Scientist: This site mixes aromatic and aliphatic side chains with charged groups, so a binder must cover greasy surfaces without stranding polar atoms. The target is an amidohydrolase-related domain-containing protein.

Its sequence is: MPMPKDIRVVDTMLGIPTRANRSDWYDWFKPLLRDAESRQAFEMPAQYMFKGVPKIEECDDYIAWTVEQMDRFNIDKALVGFAEQPHEIEAKERFPDRFFFDAPIDPNKGMDEVRRIKRLHRDYGISAISVFPSGTFPQVPINHKYMFPIYAAAVELDIPILINVGIPGPRIPMENQKVEHLDEICWFFPDLKIVMRHGAEPWDDLAVKLMLKWPNLYYSTSAFAPKHYPKSIIKYANSRGADKIIYAGYFPMGLSLDRIFGELENVPFNDDVWPKFLRDNARRVFKLD

The starting minibinder, two helices joined by a loop, is: MDPRDLTDAERTAFLSFMDLLDGYGILRRHAEDDDDADDMPTAEQFAAQQFGRYEDVFAGRLS

A model of the two together, with the target as the first chain:
């Protein structure tokens, strides 16, 4: 059956724009890149506008603009990254019912990061923490001992950790975020809620098998346009995995909401899966009720 | 620059930005499979073009 239009959607990966970026910020990332094509990216003029990227109109109030975009598609709540930036704090203060937050973590910081997680939870009520294992410096695999204090903190606070899994988008090494590393973590931390992010490719079949095995392992569709949702994930959602698959967009970082919701119409979810996928699974896992 | 010398605020912003690059690079890779990527940025170009929200955090290091 087609996607219902009356669901109060929870989007578990959305961004609040602030301004156009500058190309010199990339100098930090450049040492991780080994190939000439990726390095060439830092030489392009900042004013060049790419056709495939969602256009963000200039406006005076990007937070209200973001809420307006959410309203167009009945997105009731959105998960936004939290780095204590002024606009993030302002969004929380002005629209406390529309945003919830995850804090990216650096497993290389040890107990300082554990203390920071607890402070952010106490002071700002963060709903989750997140990690991009191949994007840490030095890189820290999902099952590395440096992650264990972080996992313990998440269990103690009863908040999920979102973990990027699969082949990373940038040309950086993938070893640190292979799906297989999650099996040990689910075993050692049975109370830890883990949300797999960014598709688990090419190990989506393994991700399904691990979700069958482990009750607190979940999958979100972040960074995938709906026409590219893995078939194994759709099949699992329509069978035993209806409670495990969580909607995430990627607006405005690389997908327009028009494209996401236009393409969602063609995803062959069963009727009973849609409310779980769009709303209920996220509300339960992130404790939004 | 050495990411290990970052303040907590800078580090958290860096990690958020890295996560953005991960997802956008995946989107671009799928567009290449569909032959839709002719004028799409790399993840790195996209981050440089689309998000200024961390500029103020890093402003002292970029000057």
């Amino acid at each position: 059956m087609p996607m219902p239009k009356d669901i109060r959607v929870v989007d578990t990966m959305l961004g609040i724009p602030t301004r156009a970026n500058r190309s010199d910020w990339y100098d930090w990332f450049k040492p991780l890149l080994r190939d000439a094509e990726s390095r060439q990216a830092f030489e392009m003029p900042a004013q060049y506008m790419f056709k495939g990227v969602p256009k963000i109109e200039e406006c005076d109030d990007y937070i209200a603009w973001t809420v307006e975009q959410m309203d167009r598609f009945n997105i009731d709540k959105a998960l936004v990254g939290f780095a204590e930036q002024p606009h993030e704090i302002e969004a929380k203060e002005r629209f406390p019912d529309r945003f919830f937050f995850d804090a990216p973590i650096d497993p290389n910081k040890g107990m300082d990061e554990v203390r920071r997680i607890k402070r952010l939870h106490r002071d700002y009520g963060i709903s989750a923490i997140s990690v991009f294992p191949s994007g840490t410096f030095p890189q820290v695999p999902i099952n590395h001992k440096y992650m264990f204090p972080i996992y313990a903190a998440a269990v103690e606070l009863d908040i999920p950790i979102l973990i990027n899994v699969g082949i990373p988008g940038p040309r950086i090494p993938m070893e640190n975020q292979k799906v297989e590393h999650l099996d040990e973590i689910c075993w050692f931390f049975p109370d830890l809620k883990i949300v797999m992010r960014h598709g688990a490719e090419p190990w989506d079949d393994l991700a399904v098998k691990l979700m069958l095995k482990w009750p607190n392992l979940y999958y979100s569709t972040s960074a995938f346009a709906p026409k590219h949702y893995p078939k194994s994930i759709i099949k699992y959602a329509n069978s035993r995995g209806a409670d495990k698959i969580i909607y995430a967009g990627y607006f405005p970082m690389g997908l327009s909401l028009d494209r996401i919701f236009g393409e969602l119409e063609n995803v062959p979810f069963n009727d009973d899966v849609w409310p779980k996928f769009l709303r209920d699974n996220a509300r339960r896992v992130f404790k939004l009720d | 620059m050495d990411p290990r010398d970052l303040t907590d605020a800078e580090r958290t912003a860096f990690l958020s930005f890295m996560d953005l690059l991960d997802g956008y690079g995946i989107l671009r890779r799928h567009a290449e499979d569909d032959d839709d990527a002719d004028d799409m940025p790399t993840a790195e170009q996209f981050a440089a073009q689309q998000f200024g929200r961390y500029e103020d955090v890093f402003a002292g290091r970029l000057s």

Colleague: Every structure and binding effect here comes from computation rather than measurement. Each trial mutates the baseline, meaning the best binder so far.

Scientist: What happens with R11N, E44I and F58S?

Colleague: R11 forms a salt bridge with target D106 near the like-charged K109, E44 touches target Y26 and L33, and F58 rests on target W28. Predicted affinity is about unchanged, so the baseline stays. N11 hydrogen-bonds to target D106, I44 meets target A41, and S58 has no lasting partner. Gains and losses may cancel.

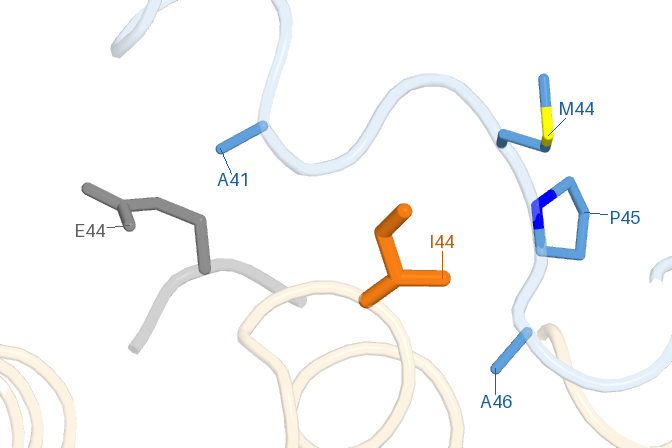
E44I near target A41 and M44, with the old side chain gray, the new one orange and target residues blue. Only one of the repeated predictions is pictured each time, with dashes for its possible hydrogen bonds; only those that persist from model to model count as bonds in the text.

Scientist: And D19N with R53Q?

Colleague: D19, in the first helix, pairs with target R197 and hydrogen-bonds to N164 and H198. R53, in the second, touches target T18 and H87. Predicted affinity increases, and both mutations are kept. N19 hydrogen-bonds to target N164 and R197, while Q53 bonds to target T18 and the R19 backbone. Amides both donate and accept hydrogen bonds, which may suit these spots, but neither mutation can be credited alone.

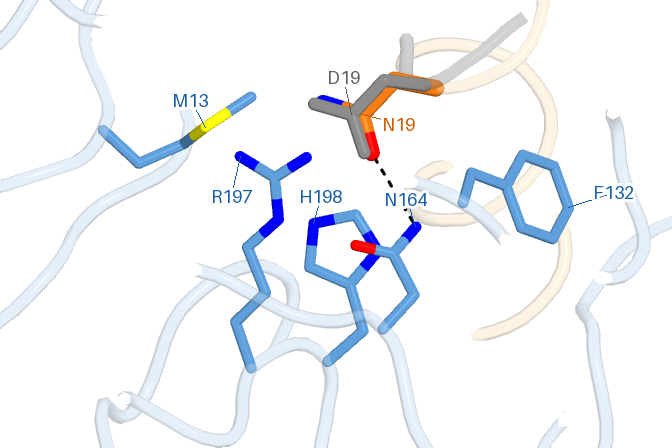
D19N among target N164, R197 and H198.

Scientist: What about D56E?

Colleague: D56, in the second helix, makes a salt bridge with target R19. Expected affinity holds steady, and the baseline stands. E56 has no stable contact, suggesting that the bridge matters little here.

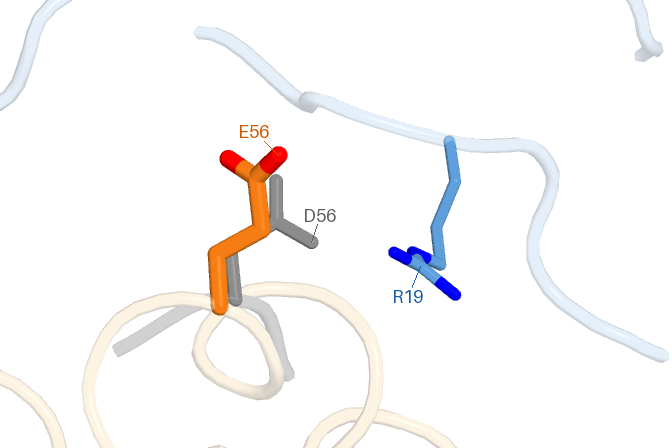
D56E beside target R19.

Scientist: How does Q50F fare?

Colleague: Q50, also in the second helix, only grazes target V53 and M253. Predicted affinity hardly moves, so Q50 stays. F50 reaches target G15, I16, P17, P252 and M253, but the binder shifts and its R11 loses packing against target D106 and K109, perhaps offsetting the gain.

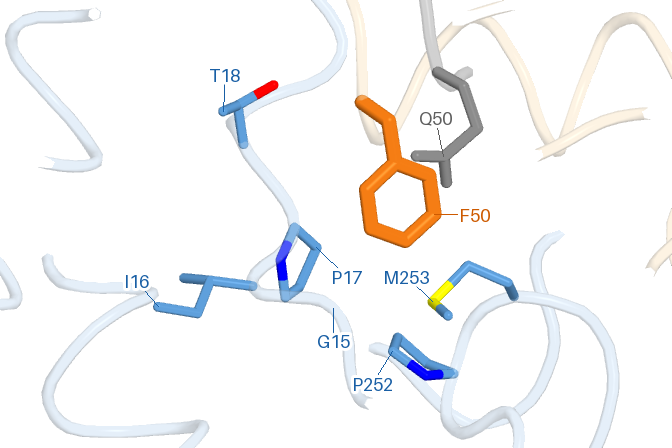
Q50F near target I16, P17, P252 and M253.

Scientist: What do L20E and D56E do together?

Colleague: L20, in the first helix, lies against target M253 and bonds through its backbone to Y250, while D56 pairs with target R19. No real change in affinity is predicted, and neither is adopted. The binder shifts, with E20 retaining leucine's contacts and E56 again lacking the bridge.

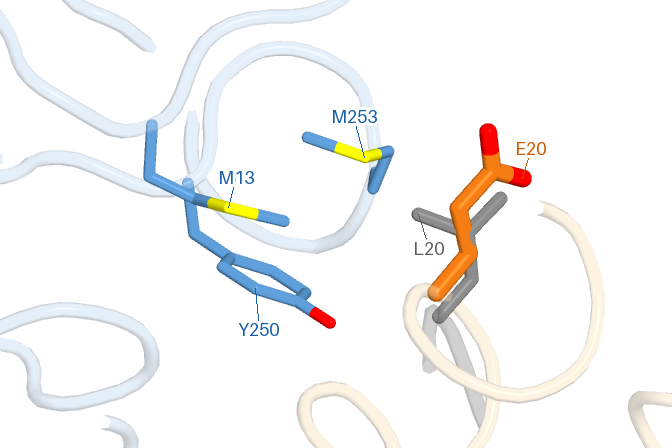
L20E near target M13, Y250 and M253.

Scientist: And M18F, Q45E and S63R?

Colleague: M18 sits against target F42 and F132, Q45 brushes target Y26 and F50, and the terminal S63 has no steady partner. This set is expected to reduce affinity and is dropped. F18 reaches a broader patch, including target F29, L32 and P170, while E45 makes only glancing contact and R63 stays free. The ring may push the binder out of place, since I26 loses target F224, but the added charges could also matter.

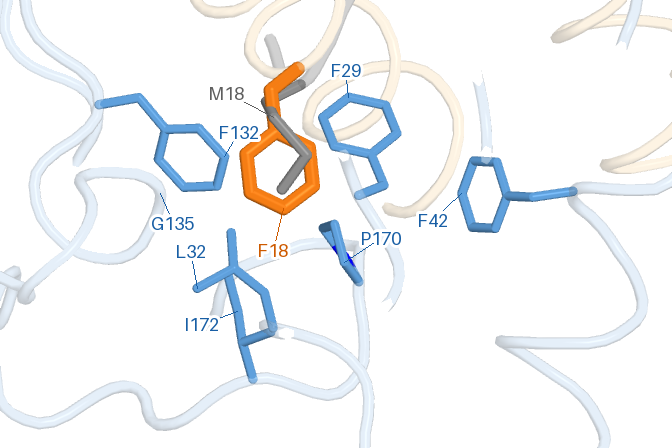
M18F among target F29, L32, F132 and P170.

Scientist: What comes of H30Y?

Colleague: H30, late in the first helix, hydrogen-bonds to target E201 and leans on F224 and H228. Predicted affinity decreases, so histidine stays. Y30 keeps those partners, but the binder moves, losing the bond from R29 to target I167 and the bridge from E55 to target R19. The longer tyrosine may fit only at a cost elsewhere.

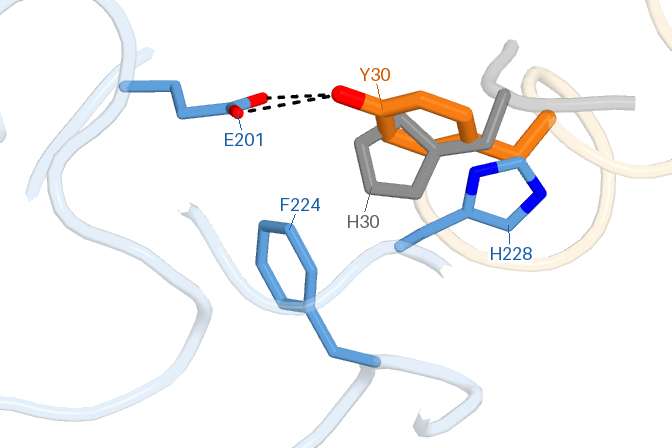
H30Y beside target E201, F224 and H228.

Scientist: How about S16I, A43F and D56E?

Colleague: S16 skims target P104, A43 has no steady contact, and D56 pairs with target R19. The combination is expected to enhance affinity and becomes the baseline. In a shifted pose, I16 nestles against target G81, F82, A83 and P104, F43 meets target P170, and E56 now holds the bridge. Added nonpolar packing is the likely reason, given that D56E alone is neutral, though the contributions are not separated.

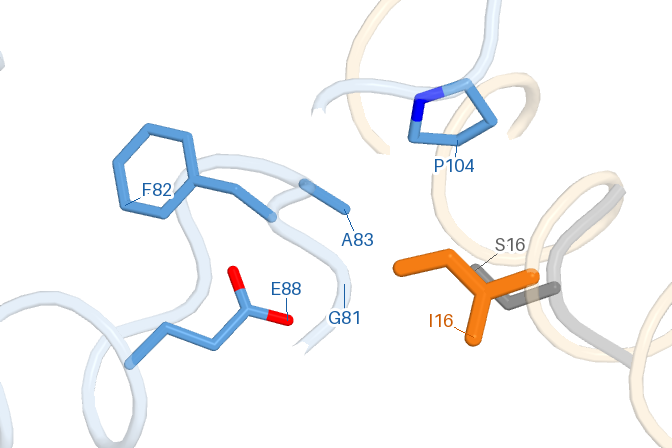
S16I near target G81, F82, A83 and P104.

Scientist: What does L20E do on this baseline?

Colleague: L20 still touches target M253, with its backbone bonded to Y250. Predicted affinity increases, and E20 is carried forward. Its partners are the same, so they do not explain the gain. Elsewhere, I26 gains target A223 and R29 loses its bridge to target E201. Given the earlier neutral trial, the effect seems to depend on the surrounding sequence.

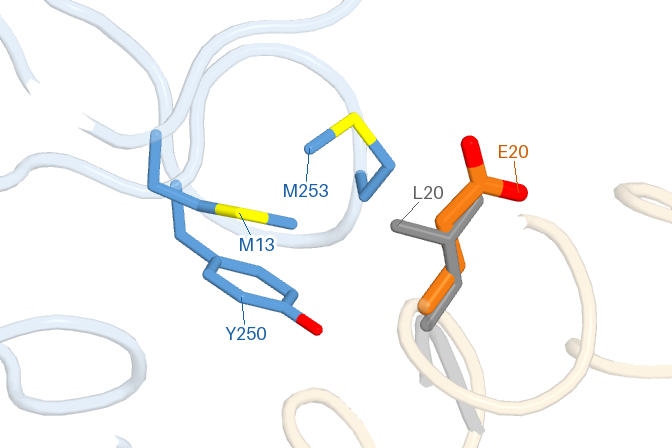
L20E alongside target M13, Y250 and M253.

Scientist: And T12M?

Colleague: T12, early in the first helix, fits against target A83 and P104 and hydrogen-bonds to R116. Predicted affinity decreases sharply, and T12 stays. M12 touches the same residues without the hydrogen bond, and the binder shifts. This spot probably suits a small side chain bearing a hydroxyl.

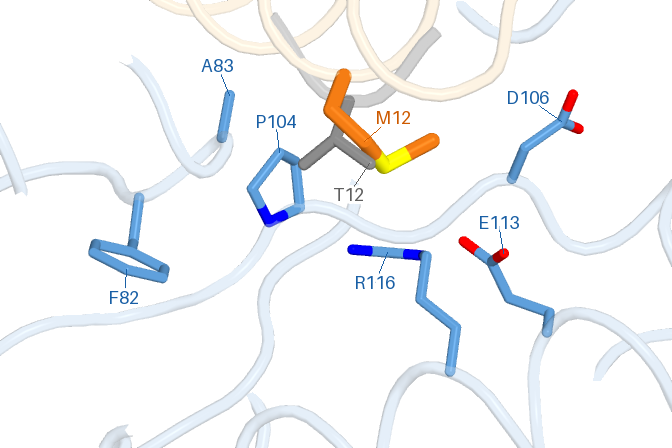
T12M near target A83, P104 and R116.

Scientist: What follows from E20V?

Colleague: E20 has its backbone bond to target Y250 and its contact with M253. Valine is expected to reduce affinity and is not kept. V20 preserves both interactions, leaving no clear local explanation, although I26 loses the contact with target A223 that appears alongside glutamate.

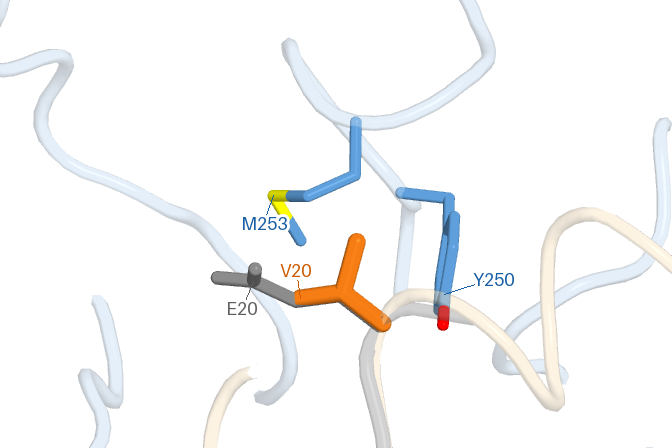
E20V beside target Y250 and M253.

Scientist: What about N19Q?

Colleague: The N19 side chain hydrogen-bonds to target N164 and R197. With glutamine, predicted affinity decreases, so the baseline holds. Q19 keeps target N164 and touches M13 but loses R197. The extra methylene probably carries the amide past the point where it can reach both partners.

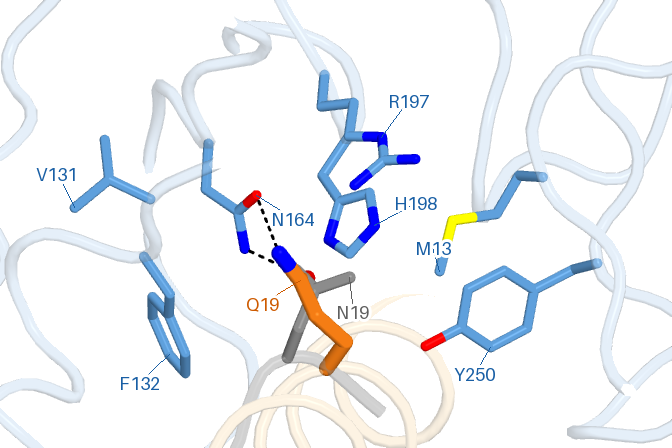
N19Q among target M13, N164 and R197.

Scientist: How do T12F, L27I and M40T turn out?

Colleague: T12 bonds to target R116, L27 sits among target A223, F224, Y250, G254 and L255, and M40, in the binder's loop, lightly brushes target F50 and K51. They are expected to reduce affinity greatly, and all are discarded. In a shifted pose, F12 touches target R116 without a hydrogen bond, I27 loses target F224, and T40 has no stable contact. The result echoes T12M, though the other mutations may share the blame.

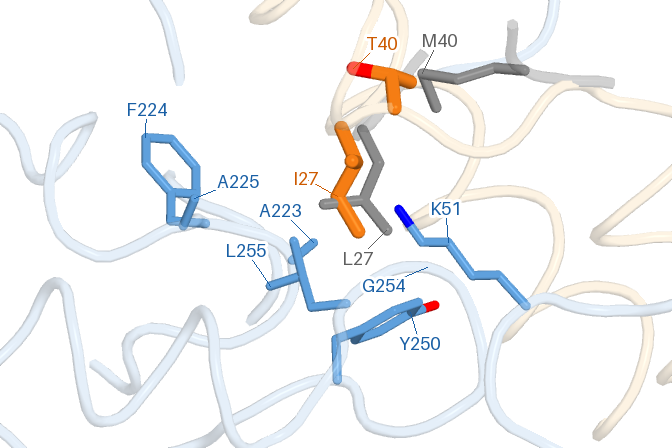
L27I and M40T with target K51, F224, Y250 and L255.

Scientist: And L27S with E55Y?

Colleague: L27 occupies that largely nonpolar pocket, while E55 forms salt bridges with target R19 and R22. Predicted affinity decreases steeply, leaving the baseline in place. The binder shifts, S27 trades the packing for a hydrogen bond to the target's A223 backbone, and Y55 rests on target R19 with neither bridge. Either the vacated pocket or the lost charge pairing could be responsible.

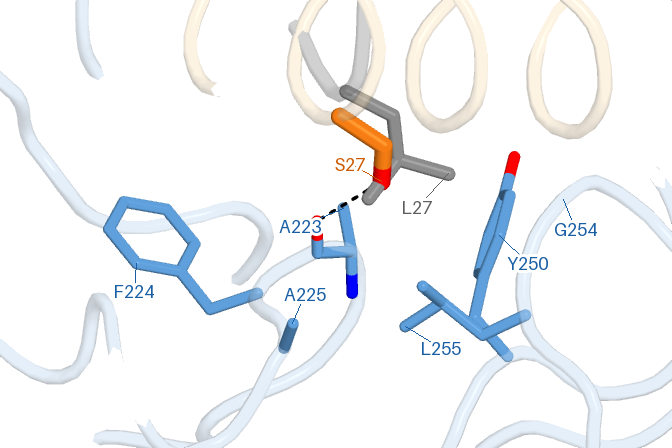
L27S near target A223, F224, Y250 and L255.

Scientist: What happens with I16S, E20L and Q45E?

Colleague: I16 covers the target patch around F82, and E20 touches target Y250 and M253. Q45 now contacts target Y26 and M44 and bonds to the E43 backbone. A large decrease in affinity is predicted, so none is kept. S16 only grazes target P104, L20 keeps the same partners, and E45 exchanges glutamine's contacts for target Y48. Undoing two adopted mutations plausibly hurts, and glutamate lacks glutamine's hydrogen-bond donor, but their shares are unresolved.

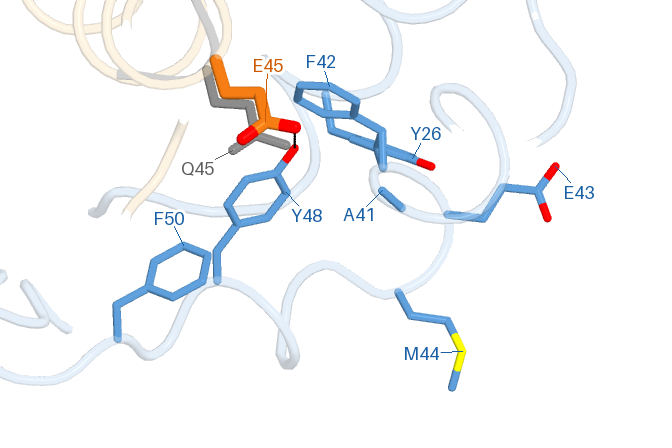
Q45E near target Y26, E43, M44 and Y48.

Scientist: Which design comes out best overall?

Colleague: The one carrying S16I, D19N, L20E, A43F, R53Q and D56E. Its predicted affinity is far above that of the starting binder, and its interface is modelled with confidence.

Its sequence is: MDPRDLTDAERTAFLIFMNELDGYGILRRHAEDDDDADDMPTFEQFAAQQFGQYEEVFAGRLS

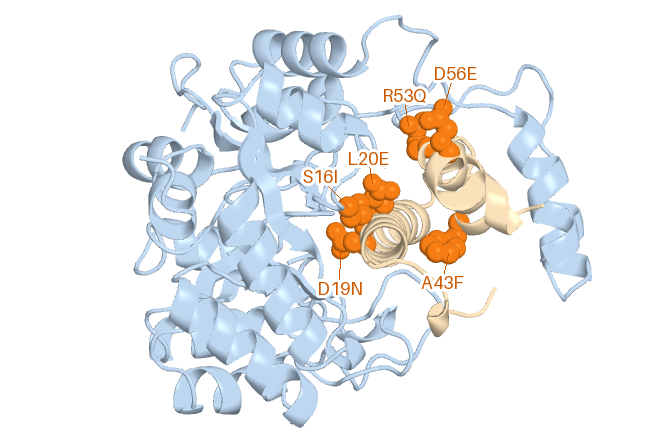
The final complex, with the target pale blue, the binder pale orange and the mutated side chains as orange spheres.

Scientist: So what does this target want from a binder?

Colleague: The predictions favor a first helix that combines precisely sized polar groups with nonpolar packing. Single mutations support threonine at binder position 12 for target R116, asparagine at 19 for target N164 and R197, and histidine at 30 for target E201. They also support glutamate at 20 in this background, for unclear reasons. Combined mutations suggest isoleucine at 16 against target F82 and leucine at 27 in the pocket by target F224. Binder D22 bonds to target N164 and H198, though no trial tests it.

Along the second helix, the evidence is less direct. The favored design sets F43 against target P170, offers the amides of Q45 and Q53 to the target's backbone, and pairs E55 with target R19 and R22.

The predictions argue against bulk at binder position 12, longer side chains at 19 and 30, and valine at 20. More tentatively, they disfavor serine at 16 or 27 and glutamate at 45.